# Fitting a minibinder to ribosomal protein uL10

A surface rich in leucine, isoleucine and valine poses a problem of shape. Such side chains offer no hydrogen bonds to steer a partner, which must cover them closely while accommodating the charged and polar groups scattered among them. This largely helical site belonged to the large ribosomal subunit protein uL10 from Clostridia, and the binder was a three-helix miniprotein of 67 residues. All structures and outcomes here were predicted by a model, and none was measured.

The target sequence: MPTREKEIIVEELTDKFSNAKSAVLTDYCGLDVETMTELRAKLREAGVDYKVVKNTLARLAAKKAEYDEVDDYLTGPTAIAFSDEDPVAPAKVLADFAEEHEELEIKAGILQGSLIGQEQLDSLADIPPREELIAQVLRKMKAPVNGLVNALNDPLKSLAHVLNAIKEEKEE

The starting binder: GHHSSEEEAAEGLSEKELKKLLKKFMKRLKKQYKIAMKEAKKRGNKKAEKAIDKYVEKMMIYYLALQ

Here is the predicted structure of the unmutated complex.
């Protein structure tokens, strides 16, 4: 086995990890060739690069790109969906596909340098288009200071008292 | 300085303006988290602690998706 060929693969994967706005790690065990071809086509249409990886080489690349935390998820037949443009696309396409193909397992993801788990991936897959997302951020910036308290359950009504106490300290 | 009654929508934000917005968003979120979590822990309310963490994690996803 040529050591040079493995070095090239590791460097390519390192570049993919480093340049990705998001990546999603999947287990494709049980997907047949036809289903895998369909998945690749859907990901390609969304601008997502889907690579089957050897776990040992992916671990080396992830370490070089400072994503050591993904090591626990590099087990079994692994393929990684990389996006360097749309951070939502891998999660959305894979989540939609997994609804119809239970054999596809979504294990973990990377979003802008941070490891994210299944709950965060579900949230990412449901994120609205960029313009609407920016509008939601603007709305949350305009919400009253106690808006977070109102979005949570009754125990957080005491949060208003804490905010009031902080305000009184500043008036000194 | 009011800039007329019309305000530029999210579609008009430059990349530089978006970065500034996201910095303010994160700073506000950190304050909200600190205050809410301190009160929840003071009361020993584990349900509230989890709810605050989930909300902040969702907001972090918004932030990261826009970066």
């Amino acid at each position: 086995m040529p050591t040079r060929e493995k070095e090239i693969i590791v460097e390519e994967l390192t570049d993919k990890f480093s340049n990705a706005k998001s990546a999603v790690l999947t287990d494709y065990c049980g997907l047949d060739v036809e289903t895998m071809t369909e998945l690749r086509a859907k990901l390609r249409e969304a601008g997502v690069d889907y690579k089957v990886v050897k776990n040992t080489l992916a671990r080396l690349a992830a370490k070089k790109a400072e994503y050591d935390e993904v090591d626990d998820y590099l087990t079994g037949p692994t393929a990684i969906a990389f996006s360097d443009e749309d951070p939502v696309a891998p999660a959305k396409v894979l989540a939609d596909f997994a609804e119809e193909h239970e054999e596809l397992e979504i294990k973990a993801g990377i979003l802008q340098g941070s490891l994210i788990g299944q709950e965060q991936l579900d949230s990412l897959a449901d994120i609205p288009p960029r313009e609407e997302l920016i509008a939601q951020v603007l709305r949350k910036m305009k919400a009253p200071v106690n808006g977070l308290v109102n979005a949570l359950n009754d125990p957080l009504k005491s949060l208003a008292h804490v905010l009031n106490a902080i305000k009184e300290e500043k008036e000194e | 300085g009011h800039h007329s009654s019309e305000e530029e929508a999210a579609e008009g934000l430059s990349e530089k303006e978006l970065k500034k917005l996201l910095k303010k968003f994160m700073k506000r979120l950190k304050k909200q988290y600190k205050i809410a979590m301190k009160e929840a822990k003071k009361r020993g309310n584990k349900k509230a602690e989890k709810a605050i963490d989930k909300y902040v994690e969702k907001m972090m996803i918004y932030y990261l998706a826009l970066q």

At each step, a script edited the best design so far, called the incumbent, and the variant was compared with it. Every edit was in the binder, and every residue mentioned with a number above 67 belonged to the target.

## 1. Positions 36 and 57

Following A to V at position 36 and E to R at position 57, predicted affinity decreased sharply relative to the starting design. A36 had only grazed the target's L148, while E57 had sat near the like-charged E119. Reversing that charge looked favorable on paper, but the variant had no reliable pose to show what either edit did.

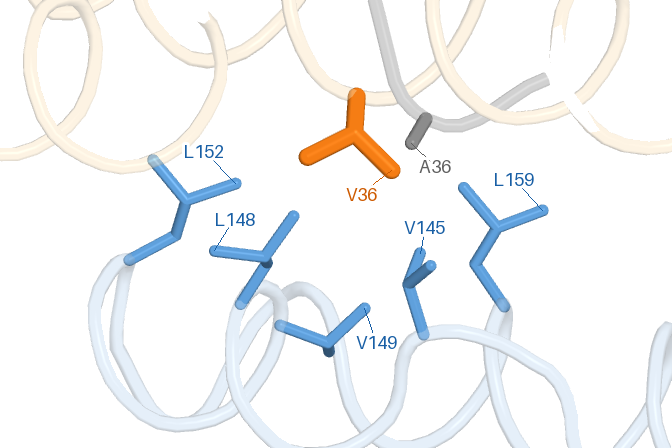
A to V at position 36 near the target's L148, V149 and L152, with the old side chain gray, the new one orange and target residues blue. Here and below, any dashes link polar atoms that lie close in one sampled model; only those that persist from model to model count as bonds in the text.

## 2. Position 64

L to H at position 64 rendered the binder less sticky in the prediction. Like leucine, histidine packed against the target's L111 and Q112 and kept a backbone hydrogen bond to Q112. Elsewhere, the binder's E39 lost contact with V162, and Q67 with Q112. The polar ring was probably a poorer neighbor for L111.

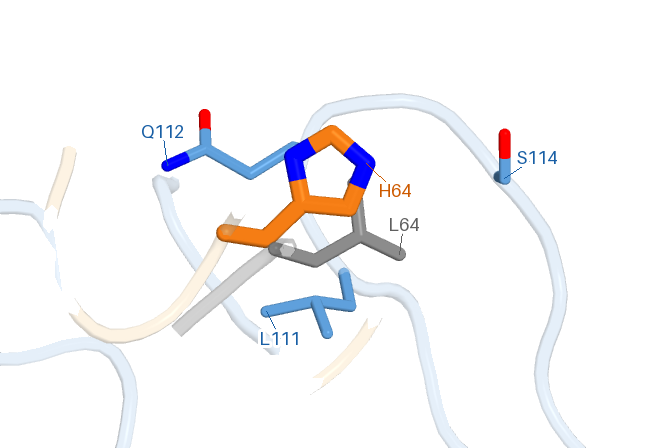
L to H at position 64 beside the target's L111, Q112 and S114.

## 3. Positions 48, 52 and 57

For A to G at position 48, I to V at position 52 and E to F at position 57, the model's call was that binding went down. A48 had lacked a steady contact, I52 had packed against L152, and E57 had faced E119. No trustworthy pose emerged. Glycine may have weakened the third helix, or valine may have covered L152 less well.

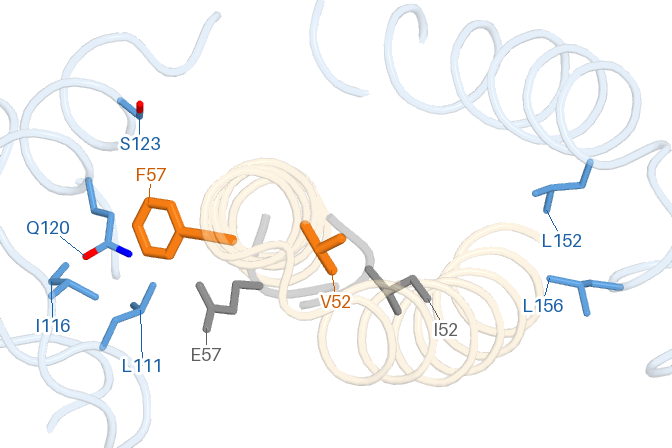
E to F at position 57 and I to V at position 52, with the target's L111, Q120, S123 and L152.

## 4. Position 18

The binder with L to K at position 18 was a far weaker predicted hit than the incumbent. L18 had rested on the target's I134, and the variant could not be placed with confidence. This lone edit suggested that a charged side chain was poorly tolerated against that hydrophobic spot.

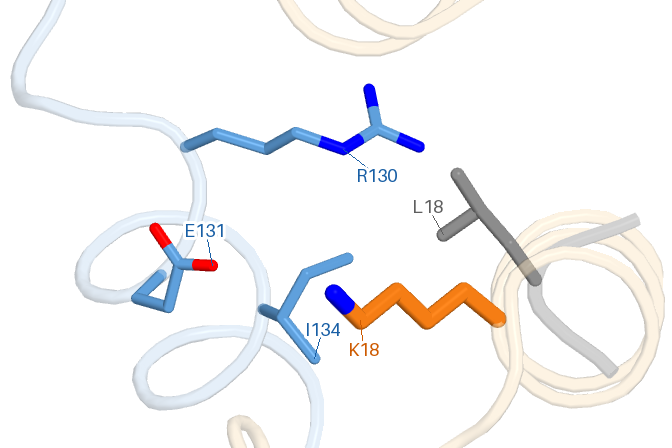
L to K at position 18 near the target's R130, E131 and I134.

## 5. Positions 11, 35 and 65

When E to Y at position 11, I to P at position 35 and A to I at position 65 were made, computed binding went down. E11 had been near the like-charged E131, I35 had packed against V162, L163 and I166, and A65 had skimmed a mostly hydrophobic pocket. The new pose was uncertain. Proline, which disrupts helices, was a natural suspect, though the edits could not be separated.

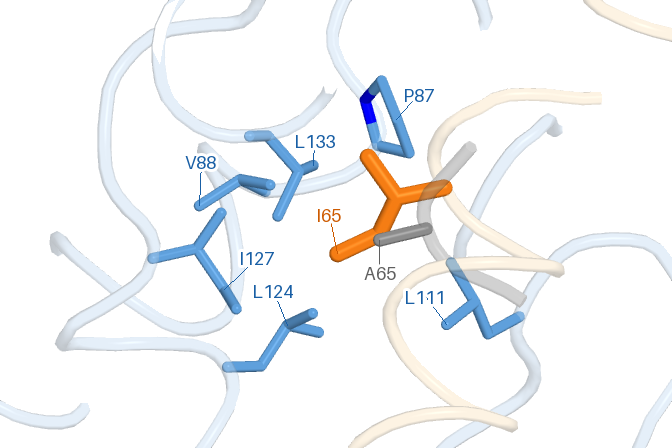
A to I at position 65 among the target's P87, V88, L111, L124, I127 and L133.

## 6. Positions 6 and 62

With E to D at position 6 and Y to W at position 62 present, the binder's predicted hold tightened. E6 had made no steady contact, whereas D6 formed a salt bridge with the target's K142. Y62 had packed against I127, L133 and K140 and hydrogen-bonded to Q136. W62 gave up that bond and packed against L133, Q136 and K140. The broad indole may have suited the carbon-rich stems of these residues, but either edit could have supplied the gain. Both entered the new incumbent.

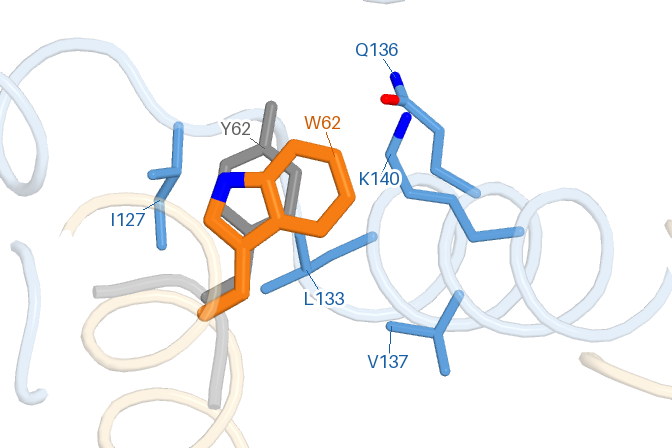
Y to W at position 62 with the target's I127, L133, Q136, V137 and K140.

## 7. Positions 13 and 64

Following L to E at position 13 and L to M at position 64, predicted affinity fell steeply. L13 had lightly touched I134, and L64 had lain against L111 and Q112. The model found no dependable arrangement. Placing a charge near I134 may have been costly, as in step 4, though methionine could also have contributed.

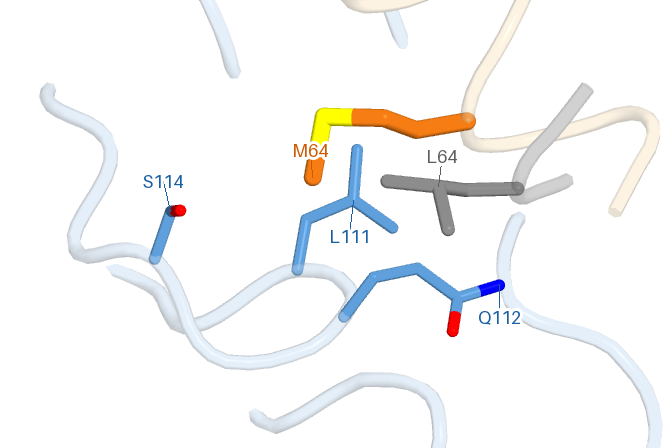
L to M at position 64 near the target's L111, Q112 and S114.

## 8. Positions 10, 52 and 64

A to W at position 10, I to Y at position 52 and L to M at position 64 left the modelled binder less sticky. A10 had packed against I134 and A135, and I52 had brushed L152 and L159, but neither aromatic replacement found a steady partner. M64 kept L111 and the backbone bond while losing its packing on Q112.

Elsewhere, D6 lost its salt bridge and W62 came away from Q136 and K140. New contacts from the binder's L18 to R130, and from K58 to S123 and D126, apparently did not compensate.

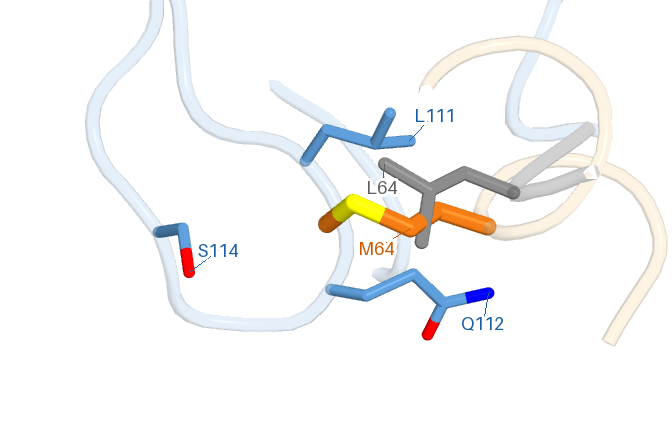
L to M at position 64, with the target's L111, Q112 and S114.

## 9. Positions 28 and 62

The call for R to F at position 28 and W to Y at position 62 was that predicted binding went far down. F28 retained arginine's packing on M141 but could not make its hydrogen bond to the backbone of A143. Y62 recovered I127 and the bond to Q136 while losing K140. The pose shifted, adding a salt bridge from K54 to E119 and a backbone bond from Q67 to Q112. These mixed changes did not reveal which edit was responsible.

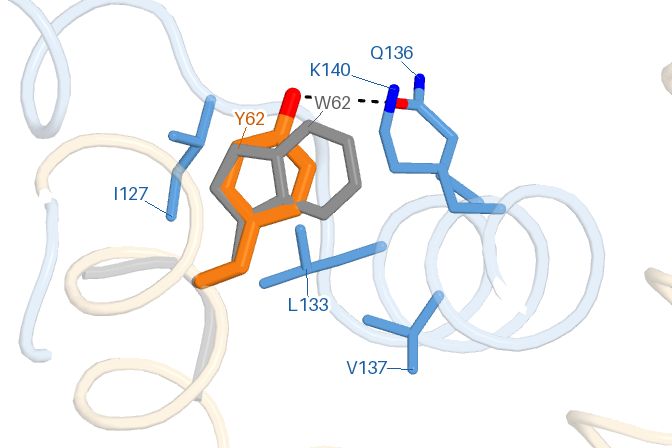
W to Y at position 62 with the target's I127, L133, Q136, V137 and K140.

## 10. Positions 21, 64 and 66

With L to M at position 21, L to Y at position 64 and L to F at position 66, the binder was a much weaker predicted hit. All three leucines had been engaged: L21 with V137 and L138, L64 with L111 and Q112, and L66 with R130, L133 and I134. The aromatic rings may have crowded these fitted surfaces, but no reliable pose was available to check.

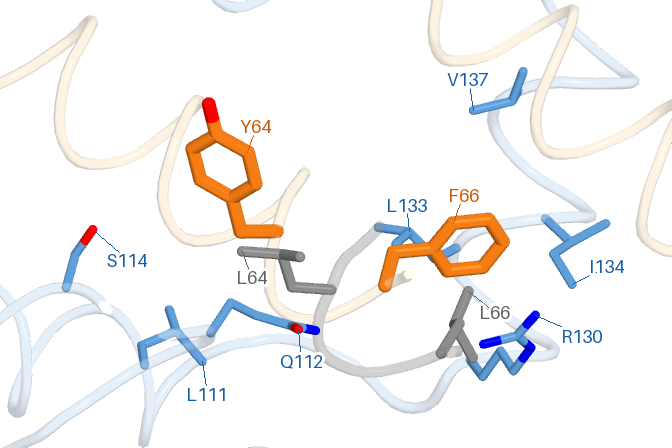
L to F at position 66 and L to Y at position 64, near the target's L111, Q112, R130, L133 and I134.

## 11. Positions 31, 52 and 54

Making K to Y at position 31, I to M at position 52 and K to R at position 54 sent computed binding steeply down. The original residues had made only glancing contacts: K31 with V145, I52 with L152 and L159, and K54 with E119. These did not explain so large a loss, and the variant's placement was uncertain.

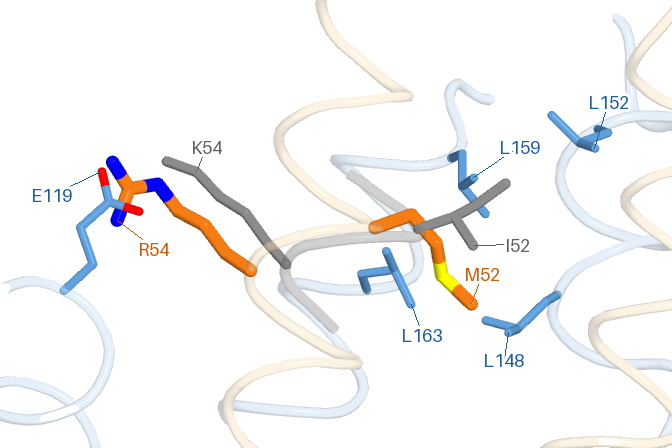
I to M at position 52 and K to R at position 54, laid onto the earlier design's pose near the target's E119, L148, L152 and L159.

## 12. Positions 55 and 64

Once Y to L at position 55 and L to I at position 64 were present, the predicted hold loosened greatly. Y55 had covered L148, and L64 had met L111 and Q112. Both replacements were hydrophobic, so shape was a plausible cause: leucine has less reach than tyrosine, and isoleucine branches closer to the backbone than leucine. Without a credible pose, this remained an inference.

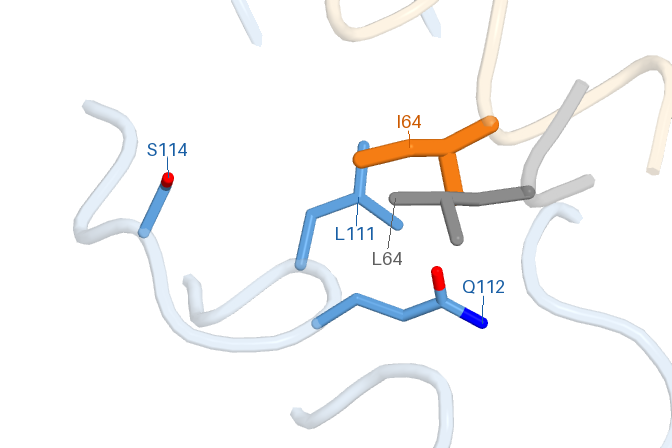
L to I at position 64 beside the target's L111, Q112 and S114.

## 13. Positions 39 and 43

Following E to H at position 39 and R to T at position 43, predicted affinity was roughly maintained. Neither original residue had a steady contact in the incumbent. H39 picked up A165, T43 remained free, and Q67 gained a backbone bond to Q112. These additions seemed to matter little, and the edits were not kept.

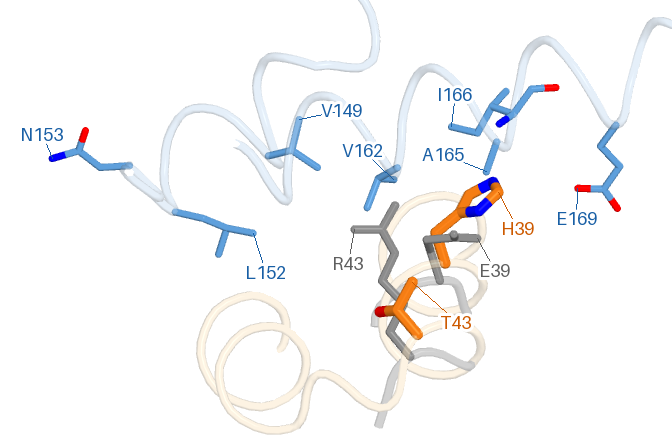
E to H at position 39 and R to T at position 43, with the target's V149, L152, N153, V162 and A165.

## 14. Positions 18, 43 and 59

L to M at position 18, R to E at position 43 and M to A at position 59 made the binder far less sticky in the model. L18 had packed against I134 and M59 against K140, while R43 had been unengaged. The pose became unreliable. Alanine probably left K140 less covered, and methionine may have fitted I134 poorly.

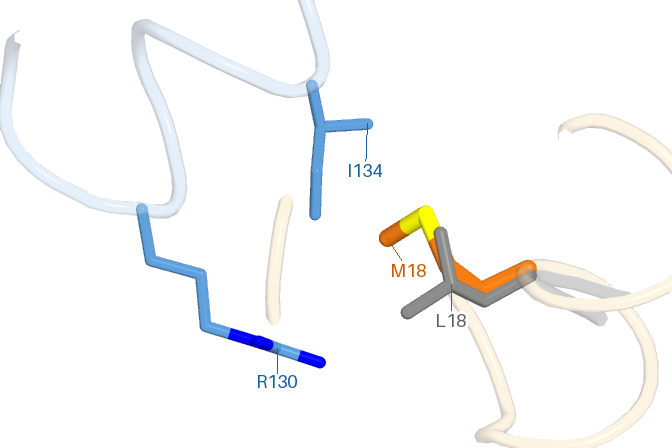
L to M at position 18, laid onto the earlier design's pose near the target's R130 and I134.

## 15. Position 65

For A to V at position 65, the call was that predicted binding went up. Alanine had only skimmed its pocket, whereas valine packed against P87, V88, I127 and L133. The binder's W62 also gained contact with V137. Two extra methyl groups apparently filled spare hydrophobic space, and this single edit joined the incumbent. Isoleucine had been tried here in step 5, but its accompanying edits left open whether it would fit too.

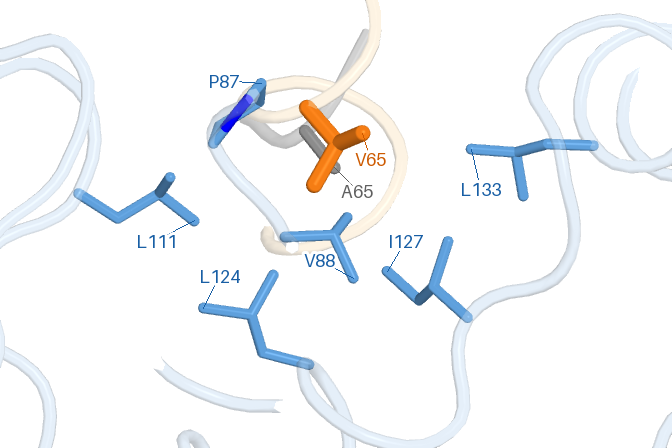
A to V at position 65 among the target's P87, V88, L111, L124, I127 and L133.

## 16. Positions 28, 35 and 48

The binder with R to F at position 28, I to V at position 35 and A to L at position 48 was a stronger predicted hit. F28 traded arginine's backbone bonds to K140 and A143 for packing on K140, while keeping M141 and V145. Position 35 moved from V149, its partner in this incumbent, to V145 and N146. L48 kept L152 and also reached N153.

The binder's Q32, A51 and V65 gained packing on L148, L152 and L111, respectively, while E39 lost L152 and R43 lost hydrogen bonds to L152 and N153. Broader nonpolar coverage may have outweighed the lost bonds, and all three edits were kept. F28 had also appeared in the much weaker variant of step 9, so its own contribution remained unresolved.

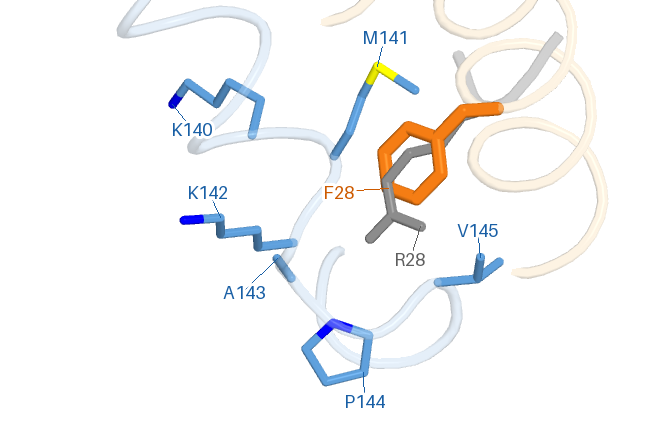
R to F at position 28 beside the target's K140, M141, A143 and V145.

## 17. Position 10

When A to R at position 10 was made, computed binding stayed about level. Arginine, like alanine, only grazed the target's E131. Their opposite charges yielded no salt bridge, and the incumbent stood.

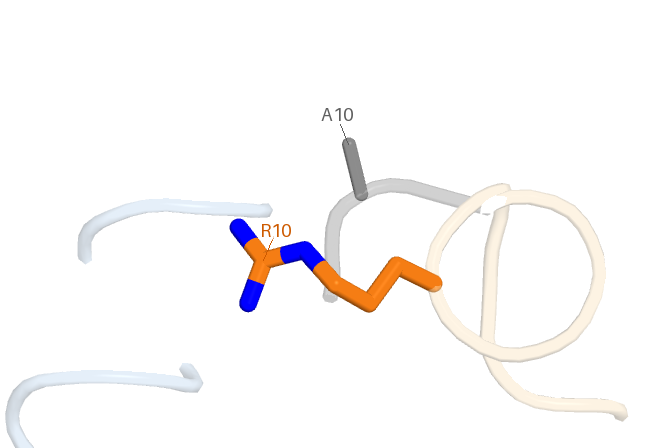
A to R at position 10, with the old binder laid onto the new pose and no target residue close enough to be drawn.

## What the predictions favored

The best design came from step 16 and carried D6, F28, V35, L48, W62 and V65. Its predicted binding was far better than that of the start, and its interface was modelled with confidence.

The final binder: GHHSSDEEAAEGLSEKELKKLLKKFMKFLKKQYKVAMKEAKKRGNKKLEKAIDKYVEKMMIWYLVLQ

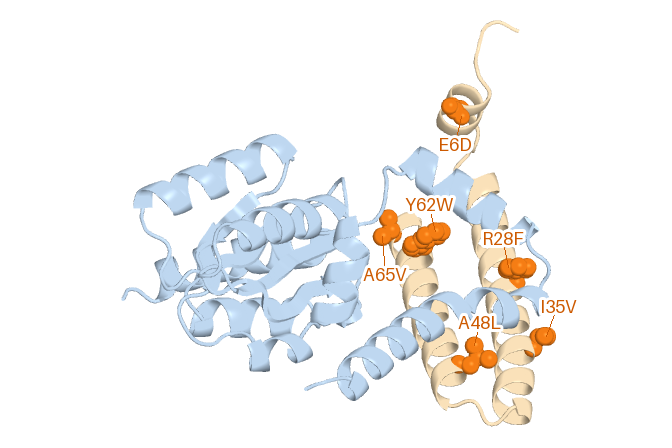
The final complex, with the target pale blue, the binder pale orange and side chains that differ from the start as orange spheres.

The predictions favored close hydrophobic packing along the binder's second and third helices. Near its C-terminus, valine at 65 filled the pocket of V88, L111, I127 and L133, flanked by the aliphatic I61, L64 and L66. Tryptophan at 62 spanned I127, L133, Q136, V137 and K140, with M59 also against K140.

Along the target's helices, L13 and L18 covered I134, L21 and F25 covered V137, and F25 and F28 met M141. V35 lay on V145, Y55 on L148, and L48 and I52 on L152. Polar support came from backbone bonds to Q112 and a salt bridge from K54 to E119, while the D6 salt bridge was no longer evident.

The clearest things to avoid were lysine at 18 and histidine at 64, each tested alone. Every variant that replaced L18 or L64 fared worse, although most carried other edits too, whereas the substitutions in steps 13 and 17, at peripheral positions 10, 39 and 43, made little difference. Overall, the predictions favored preserving the fitted leucines and filling spare space with nonpolar side chains of matching size.